The target was thioredoxin TrxA from Jimgerdemannia flammicorona, a member of a family of small redox proteins. The site was an acidic helical face and its neighbouring loops, and the binder was a 113-residue nanobody. All binding outcomes reported here, like the structures behind them, came from computation and were never measured.

Target sequence: MASLATARAGWLAARSNAVIGYDKSFTFPKPTTKQLNMPLQRPVNLDEFNELINGDKLVVVDFFATWCGPCQVISPKFEGFSNEEDYSNVIFVKIDVDEVQDVSEAMNIRAMPTFLAFRNGQRLGEVVGANVAKLQDLIKSNL

Starting nanobody: EVQLVESGGGVVQPGGSLRLSCVASRIKFGKGSNAWYRQTPGNQRDWLATIFRFGFQMYADSVKGRFTVSRDNAKNTVYLQMNSLRPEDTALYYCRDSGDGYWGQGTLVTVSS

Structure prediction before any mutation:
């Protein structure tokens, strides 16, 4: 995976075929507005983390580890929520507890996955474990 | 030595505007988040605004709608546009490279009639 290059997606449209001419539908890179709002955030230290949670938007944080099986199972669901238009004003954050130890220590994370919600620097709730329904309830109840 | 140097502070009347600049040497802005803080005597530094590495911006409630953070990576400079200034905005303003943890020396803003 070189750079950002995977160009990811391109193939989906592998289209088939077709004649690409002046297809104004360009289904490919229709400018995707949903990604331009608030991409999934991966702060690298406590300062960046604090700058995220002290703002006025709902912030939902996934504390995970790469060796954590349940974390890997729920991660795609968490990322899927980050792309939902109903949650376009919610900031989704991922913290690898091994790479960003100052944050996990400051938040007293003792199990993975753990999800926390914040607004204006205030901790609004917690879900411990890979429970998608409770995670969604955490998000919806704090909108 | 890494240096962050703020400039653009000064005296302005209420309702006025100022634009602060922060130029970095020996590090490059844009690899992490860059932020503005301010401090009044006897108090801790207050976070005001951050621009993250993808251009996403966050603001403290006290300045939202009045201040705008921006970054020009080619000039290695972070800006704070401050509009509708109030006497309570009087403070020493600091630039921070939050990714690597560096601070500038501060630039004084005084809002008074």
């Amino acid at each position: 995976m070189a750079s950002l290059a995977t160009a990811r997606a391109g193939w989906l449209a592998a289209r088939s075929n077709a004649v690409i001419g002046y297809d104004k539908s360009f289904t490919f890179p229709k400018p995707t507005t949903k990604q331009l709002n608030m991409p999934l955030q991966r702060p690298v230290n406590l300062d960046e983390f604090n700058e995220l949670i002290n703002g006025d938007k709902l912030v939902v944080v996934d504390f995970f580890a790469t060796w954590c099986g349940p974390c890997q199972v729920i991660s795609p669901k968490f990322e899927g929520f980050s792309n939902e238009e109903d949650y376009s004003n919610v900031i989704f954050v991922k913290i690898d507890v091994d790479e960003v130890q100052d944050v996990s220590e400051a938040m007293n994370i003792r199990a993975m996955p753990t999800f926390l919600a914040f607004r204006n620097g205030q901790r609004l709730g917690e879900v411990v474990g890979a429970n998608v329904a409770k995670l969604q309830d955490l998000i919806k109840s704090n909108l | 030595e890494v240096q962050l140097v703020e400039s653009g502070g000064g005296v302005v009347q209420p309702g006025g505007s100022l634009r602060l600049s922060c130029v970095a040497s020996r590090i490059k802005f844009g690899k992490g988040s860059n932020a503005w803080y301010r401090q009044t005597p006897g108090n801790q530094r207050d976070w005001l605004a951050t621009i993250f590495r993808f251009g996403f911006q966050m603001y403290a409630d006290s300045v939202k709608g009045r201040f705008t953070v921006s970054r020009d990576n080619a000039k290695n400079t972070v800006y704070l546009q401050m509009n509708s200034l109030r006497p309570e905005d009087t403070a020493l303003y600091y630039c921070r490279d939050s990714g690597d943890g560096y601070w500038g020396q501060g630039t004084l803003v005084t809002v008074s009639s």

Residues were numbered sequentially along each chain, without an antibody numbering scheme. The target's helix presented Asp47, Glu48, Glu51 and Leu52, with Met38, Gln41, Val44, Asn45 and Ile91 nearby. A script chose replacements in the nanobody, and each variant was compared with the current lead, initially the starting design.

The first step combined Phe56Ala in CDR2 with Ser98Glu in CDR3. Phe56 had rested against the target's Met38, Gln41 and Ile91, while Ser98 hydrogen-bonded to Glu51 and, through the backbone, to Asn45. Predicted affinity fell, and no reliable pose emerged. Alanine probably left a nonpolar patch uncovered, and glutamate may have been repelled by the acidic helix.

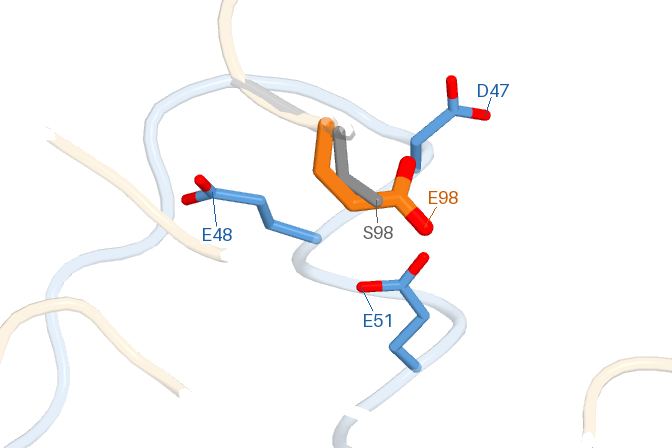
Ser98Glu overlaid on the earlier pose near Asp47, Glu48 and Glu51, with the old side chain gray, the new one orange and target residues blue. Here and below, any dashes link polar atoms that lie close in one sampled model; some don't hold up in repeat predictions, and the text doesn't count them.

Step two introduced Gly32Asp and Ala35Phe in CDR1, together with Gly99His in CDR3. The first two residues had grazed the target's Glu48 and Glu51, respectively, and Gly99 made a backbone hydrogen bond to Asn45. The variant was a poorer predicted binder and could not be placed with confidence. Added negative charge near Glu48 or crowding near Glu51 could have been responsible.

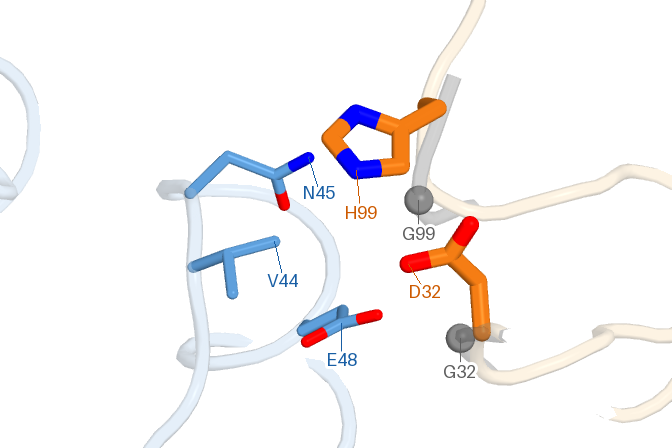
Gly99His and Gly32Asp overlaid on the earlier pose, with target Val44, Asn45 and Glu48.

Three CDR2 replacements followed: Phe52Arg, Arg53Asn and Tyr59Val. Phe52 had lain against the target's Glu51 and Leu52, Arg53 had no stable partner, and Tyr59 brushed Gly55 and Asp56. The modelled interaction got weaker, leaving the binding geometry uncertain. Although arginine complements acids, it may have been a poor cover for the target's leucine.

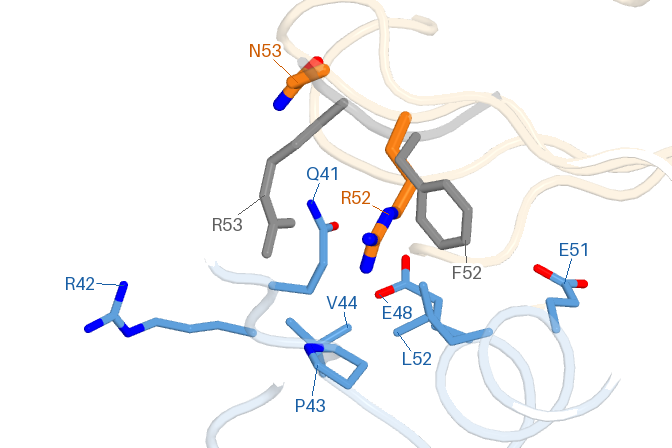
Phe52Arg and Arg53Asn overlaid on the earlier pose, near target Gln41, Glu48, Glu51 and Leu52.

In step four, Phe52Gln and Ser98Tyr altered the ring over the target's Leu52 and the serine bonded to Glu51. The pair was inferior by the score and yielded no dependable complex. Glutamine offered less nonpolar surface, and tyrosine was probably too long to reproduce the serine's bond.

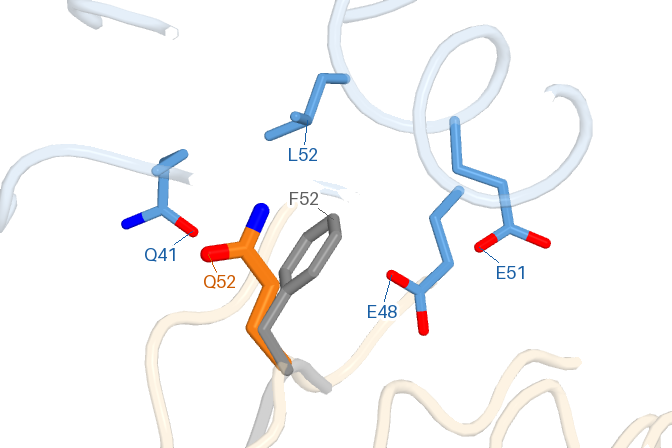
Phe52Gln overlaid on the earlier pose, with target Gln41, Glu48, Glu51 and Leu52.

Next came Thr50Val and Tyr59Phe, each removing a CDR2 hydroxyl. Thr50 had both touched and hydrogen-bonded to the target's Glu51, whereas Tyr59 was peripheral. Predicted affinity was lower, with no trustworthy pose. Valine resembles threonine in shape but has no side-chain donor, so the glutamate plausibly lost a needed partner.

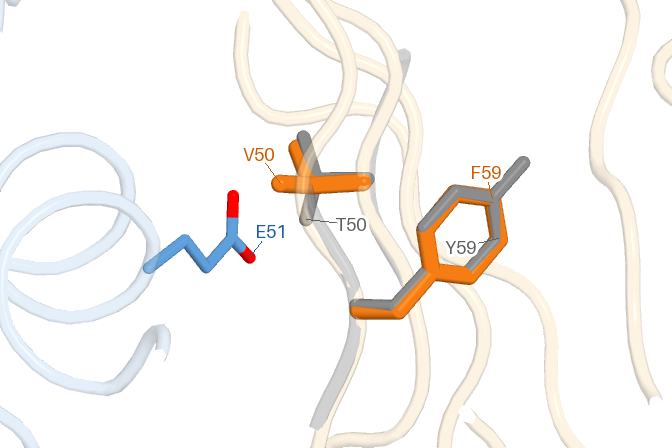
Tyr59Phe and Thr50Val overlaid on the earlier pose, with target Glu51.

Step six paired Ser33Arg in CDR1 with Tyr59Met at the interface's edge. Ser33 had sat against the target's Glu48 and hydrogen-bonded to both it and Glu51. This gave a poorer predicted binder whose orientation was unresolved. Despite its favourable charge, arginine may not have fitted where serine approached so closely.

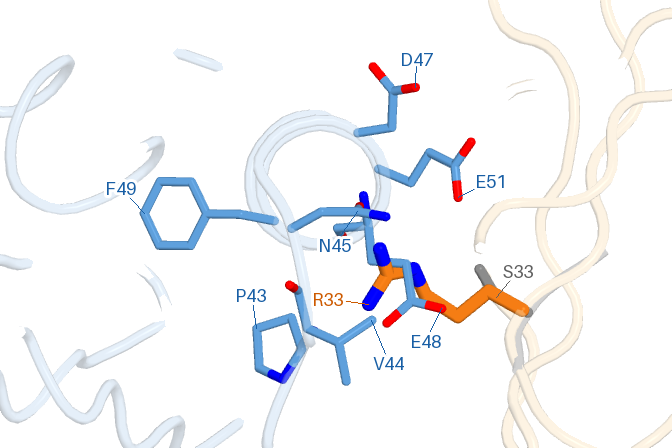
Ser33Arg overlaid on the earlier pose, near target Asp47, Glu48 and Glu51.

Phe52Trp and Tyr59Thr then enlarged the ring on the target's Glu51 and Leu52 and shortened the residue skimming Gly55 and Asp56. Predicted affinity fell, and the model found no convincing arrangement. The indole may have been too large, although the threonine could also have contributed.

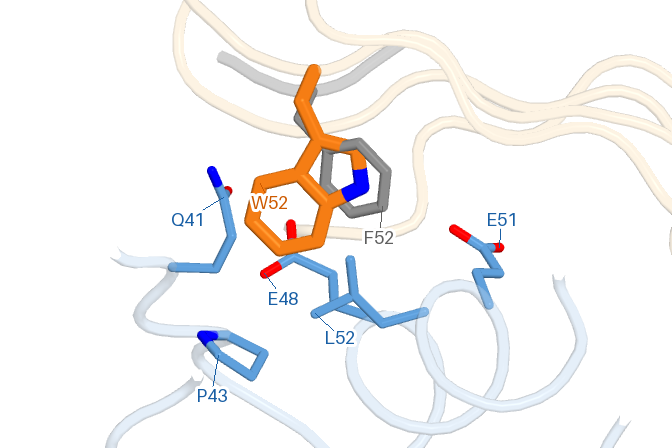
Phe52Trp beside target Gln41, Glu48, Glu51 and Leu52.

Step eight brought together Ala35Leu, Arg53Tyr and Gly99Trp. Ala35 had only just reached the target's Glu51, Arg53 lacked a steady contact, and Gly99 bonded to Asn45 through the backbone. The variant was inferior by the score and lacked a well-defined pose. Crowding near Glu51, as suspected with Phe35, was one possibility among several.

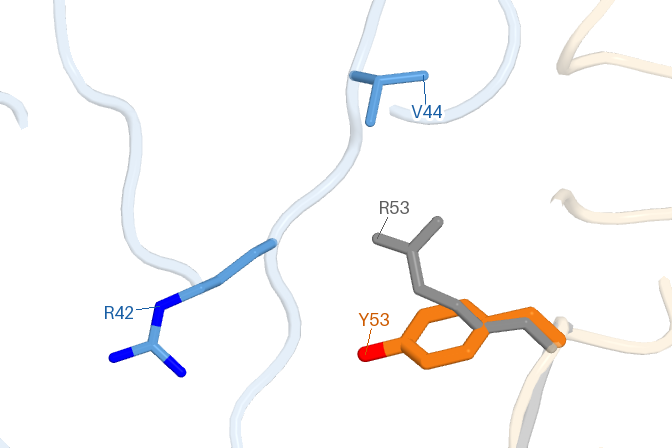
Arg53Tyr overlaid on the earlier pose, with target Arg42 and Val44.

The ninth step made Thr50Ile, Phe52Tyr and Arg53Ser, changing a hydrogen-bond partner of the target's Glu51, the ring covering Leu52 and an unengaged arginine. The modelled interaction got weaker, and placement was again unreliable. Isoleucine, like valine, could not supply the threonine's hydroxyl, which offered a likely but unisolated cause.

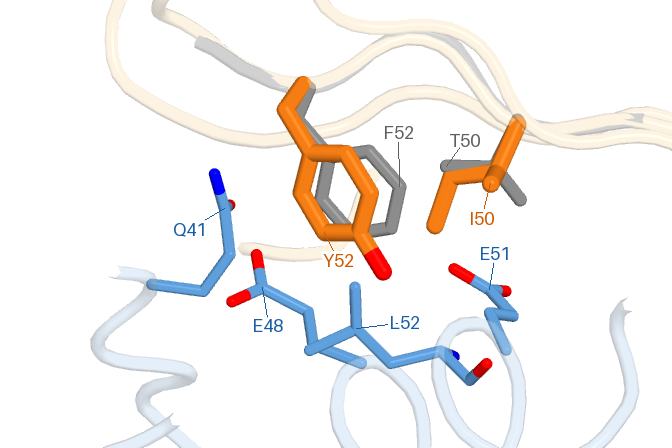
Phe52Tyr and Thr50Ile overlaid on the earlier pose, with target Gln41, Glu48, Glu51 and Leu52.

In step ten, Phe56Ser removed the ring lying on the target's Met38, Gln41 and Ile91, and Arg96Trp removed the CDR3 arginine salt-bridged to Asp47. Predicted affinity was lower, and no credible complex formed in the model. Presumably serine covered too little of the patch, and tryptophan could not replace the ion pair.

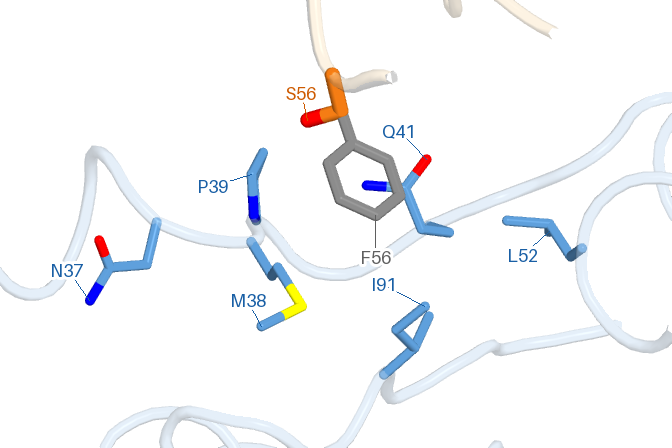
Phe56Ser overlaid on the earlier pose, near target Met38, Gln41 and Ile91.

Step eleven applied Phe54Pro, Phe56Met and Gly99Arg. Phe54 in CDR2 had no persistent contact, Phe56 covered the target's Met38, Gln41 and Ile91, and Gly99 held the backbone bond to Asn45. Predicted affinity rose sharply, and the variant became the current lead. Pro54 met the target's Pro39, Met56 retained all three partners of the phenylalanine, and Arg99 added packing on Val44 while keeping the Asn45 bond. The nanobody's Ser33 lost its bond to Glu51. Broader packing and extra positive charge probably helped, but the credit could not be divided.

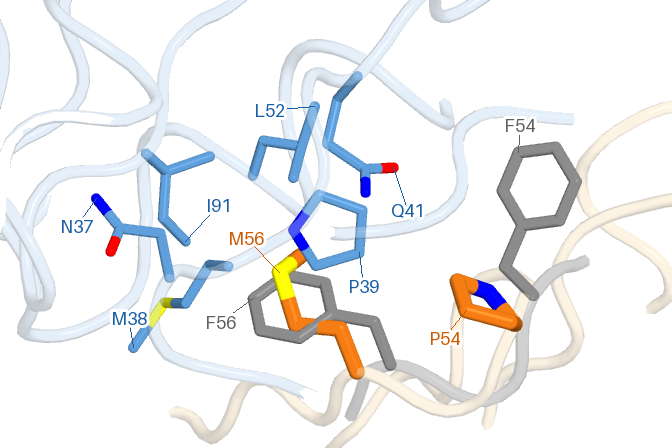
Phe56Met and Phe54Pro near target Met38, Pro39, Gln41 and Ile91.

On this background, Met58Ile in CDR2 was tested with Ser98Lys. Met58 had leaned on the target's Leu52, Gly55 and Ile91, and Ser98 bonded to Asn45 and Glu51. The variant was a much poorer predicted binder, without a reliable pose. Branched isoleucine may have fitted badly, and the losses with acidic, aromatic and now basic residues at 98 suggested that size mattered there more than charge.

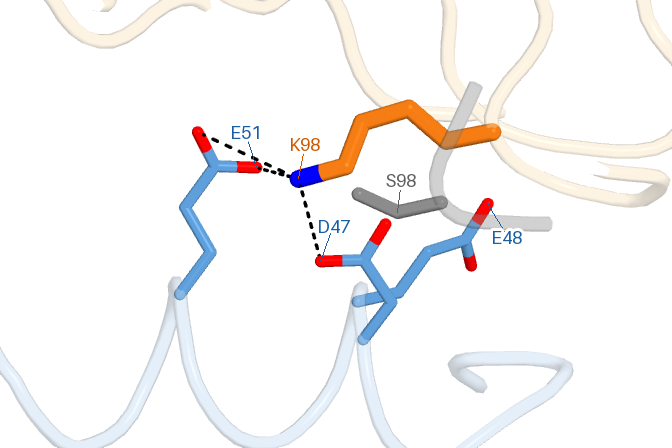
Ser98Lys beside target Asp47, Glu48 and Glu51.

Step thirteen used Phe52Met and Arg99Tyr, replacing the ring on the target's Glu51 and Leu52 and the arginine at Val44 and Asn45. Predicted affinity was essentially unchanged, so the current lead was retained. Met52 touched only Leu52, Tyr99 lay on Val44 and Glu48 without the Asn45 bond, and the nanobody's Ser33 regained its bond to Glu51. Gains and losses may have cancelled, and neither the ring at 52 nor the charge at 99 appeared indispensable.

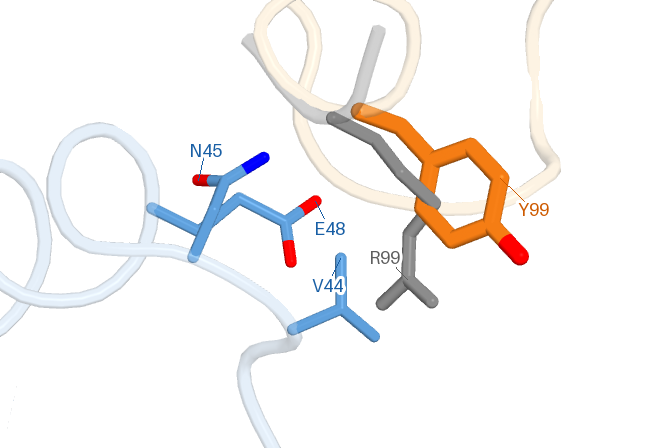
Arg99Tyr with target Val44, Asn45 and Glu48, the old binder overlaid on the new pose.

Phe29Val and Met58Asn came next. Phe29 in CDR1 had no regular contact, while Met58 packed against the target's Leu52, Gly55 and Ile91. The modelled interaction got much stronger, and both replacements entered the current lead. Val29 remained unengaged, but Asn58 hydrogen-bonded to the backbone of the target's Glu51 and Leu52. Its amide probably satisfied carbonyls exposed near the end of the helix, although an indirect effect of Val29 could not be excluded.

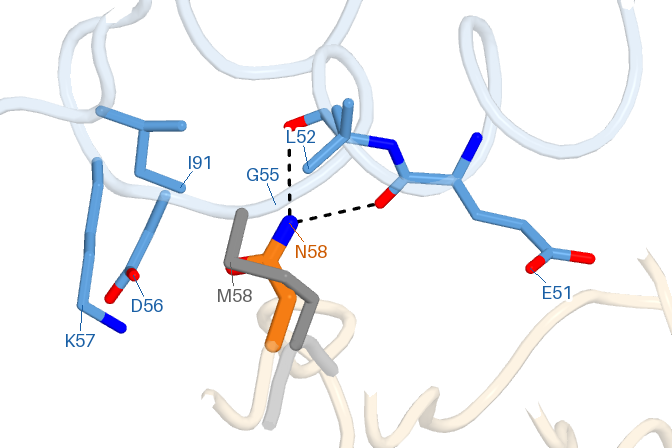
Met58Asn near target Glu51, Leu52, Gly55 and Ile91.

Step fifteen comprised Thr50Ile, Ser98Asp and Arg99Gln. Thr50 and Ser98 had both hydrogen-bonded to the target's Glu51, Arg99 by now lay along Val44 and Glu48, and both CDR3 residues bonded to Asn45. Predicted affinity fell steeply. The nanobody adopted a different pose, with Ile50 on the target's Arg110 and both Asp98 and Gln99 on Trp67. Losing two hydroxyls while becoming more negative probably made the acidic site unfavourable.

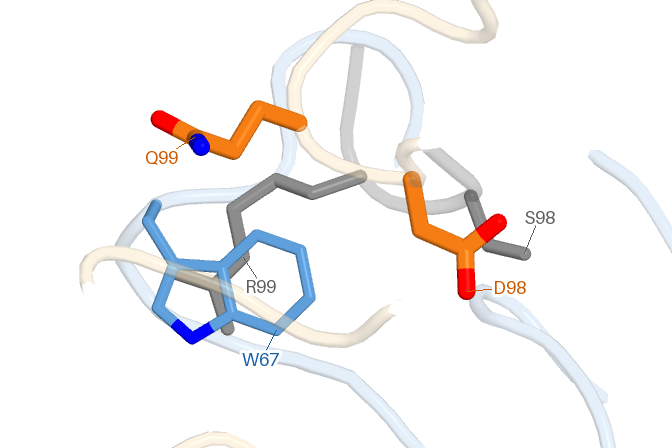
Arg99Gln and Ser98Asp with target Trp67, the old binder overlaid on the new pose.

In step sixteen, Pro54Gly removed the ring touching the target's Pro39, and Asp100Asn neutralised a CDR3 residue with no steady partner. The variant was superior by the score and became the current lead. Gly54 merely grazed the target's Leu36, and Asn100 stayed unengaged, so the contacts did not explain the gain. Greater loop flexibility or reduced charge repulsion may have contributed.

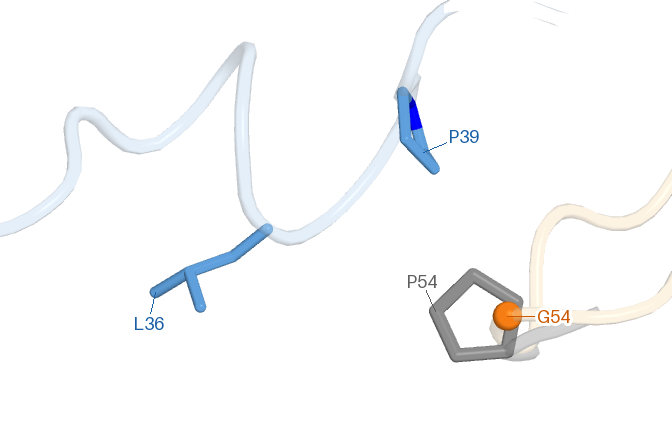
Pro54Gly with target Leu36 and Pro39.

Phe52Trp was then revisited alongside Arg99Thr. Phe52 had covered the target's Glu51 and Leu52, while Arg99 packed on Val44 and Glu48, bonded to Asn45 and now formed a salt bridge with Glu48. Predicted affinity was far lower. In a shifted pose, Trp52 lay on Glu48 and Leu52, and Thr99 hydrogen-bonded to Asn45 and Glu48 but lost the packing. The nanobody's Arg53 took up a salt bridge with Glu48, while Ser33 stopped packing there. The larger ring and shorter side chain may together have unseated the binder.

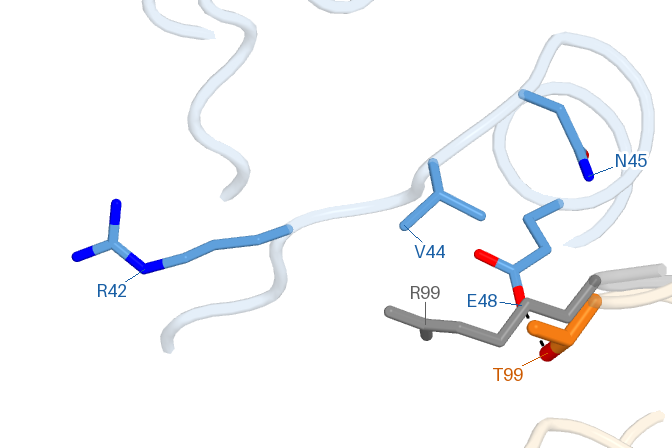
Arg99Thr with target Arg42, Val44, Asn45 and Glu48.

Step eighteen combined Phe52Ser with Asn58Ala, removing the ring on the target's Glu51 and Leu52 and the amide bonded to their backbone. The modelled interaction got much weaker. Ser52 hydrogen-bonded to Gln41, Ala58 scarcely reached Glu51, and the nanobody's Tyr37 lost its packing on Glu51. New contacts appeared from Ser33 to Glu48, Met56 to Leu52 and Tyr59 to Asp56, but apparently did not make up for the missing ring and amide.

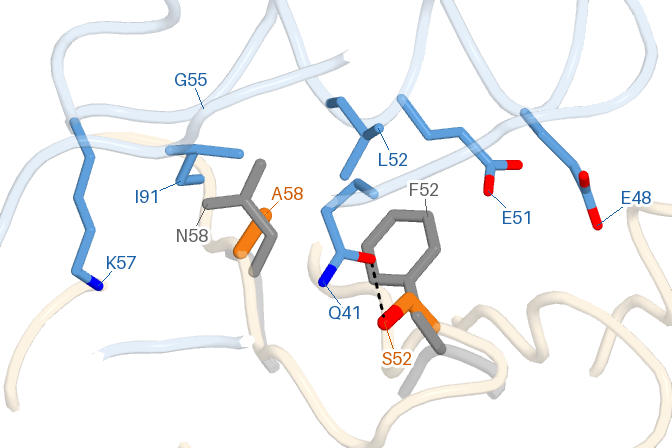
Asn58Ala and Phe52Ser near target Gln41, Glu51, Leu52 and Ile91.

The best design overall was that of step sixteen, which differed from the start by Phe29Val, Phe54Gly, Phe56Met, Met58Asn, Gly99Arg and Asp100Asn. Its predicted affinity was far higher, and its interface was modelled with confidence.

Final nanobody: EVQLVESGGGVVQPGGSLRLSCVASRIKVGKGSNAWYRQTPGNQRDWLATIFRGGMQNYADSVKGRFTVSRDNAKNTVYLQMNSLRPEDTALYYCRDSRNGYWGQGTLVTVSS

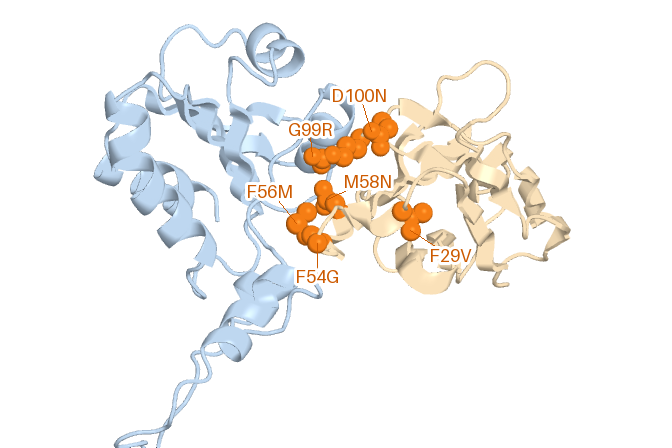
The final complex, with the target pale blue, the binder pale orange and side chains differing from the start as orange spheres.

The predictions favoured a binder that met the target's acids with hydroxyls and well-placed positive charges. Nanobody Tyr37, Thr50 and Ser98 hydrogen-bonded to Glu51, and Ser33 to Glu48. Arg96 paired with Asp47, Lys64 with Asp56, and Arg99 with Glu48 while also covering Val44. Around these, the favoured design placed Trp47 against Glu51, Asn54 and Gly55, a medium-sized hydrophobic residue at 52 over Leu52, methionine at 56 on Met38 and Ile91, and asparagine at 58 against the helix backbone.

With the caveat that replacements were always tested in groups, the predictions argued against losing the hydroxyl at 50, enlarging residues 33, 35 or 98, shrinking 56 to alanine or serine, putting tryptophan or a polar residue at 52, and adding negative charge opposite the acidic helix.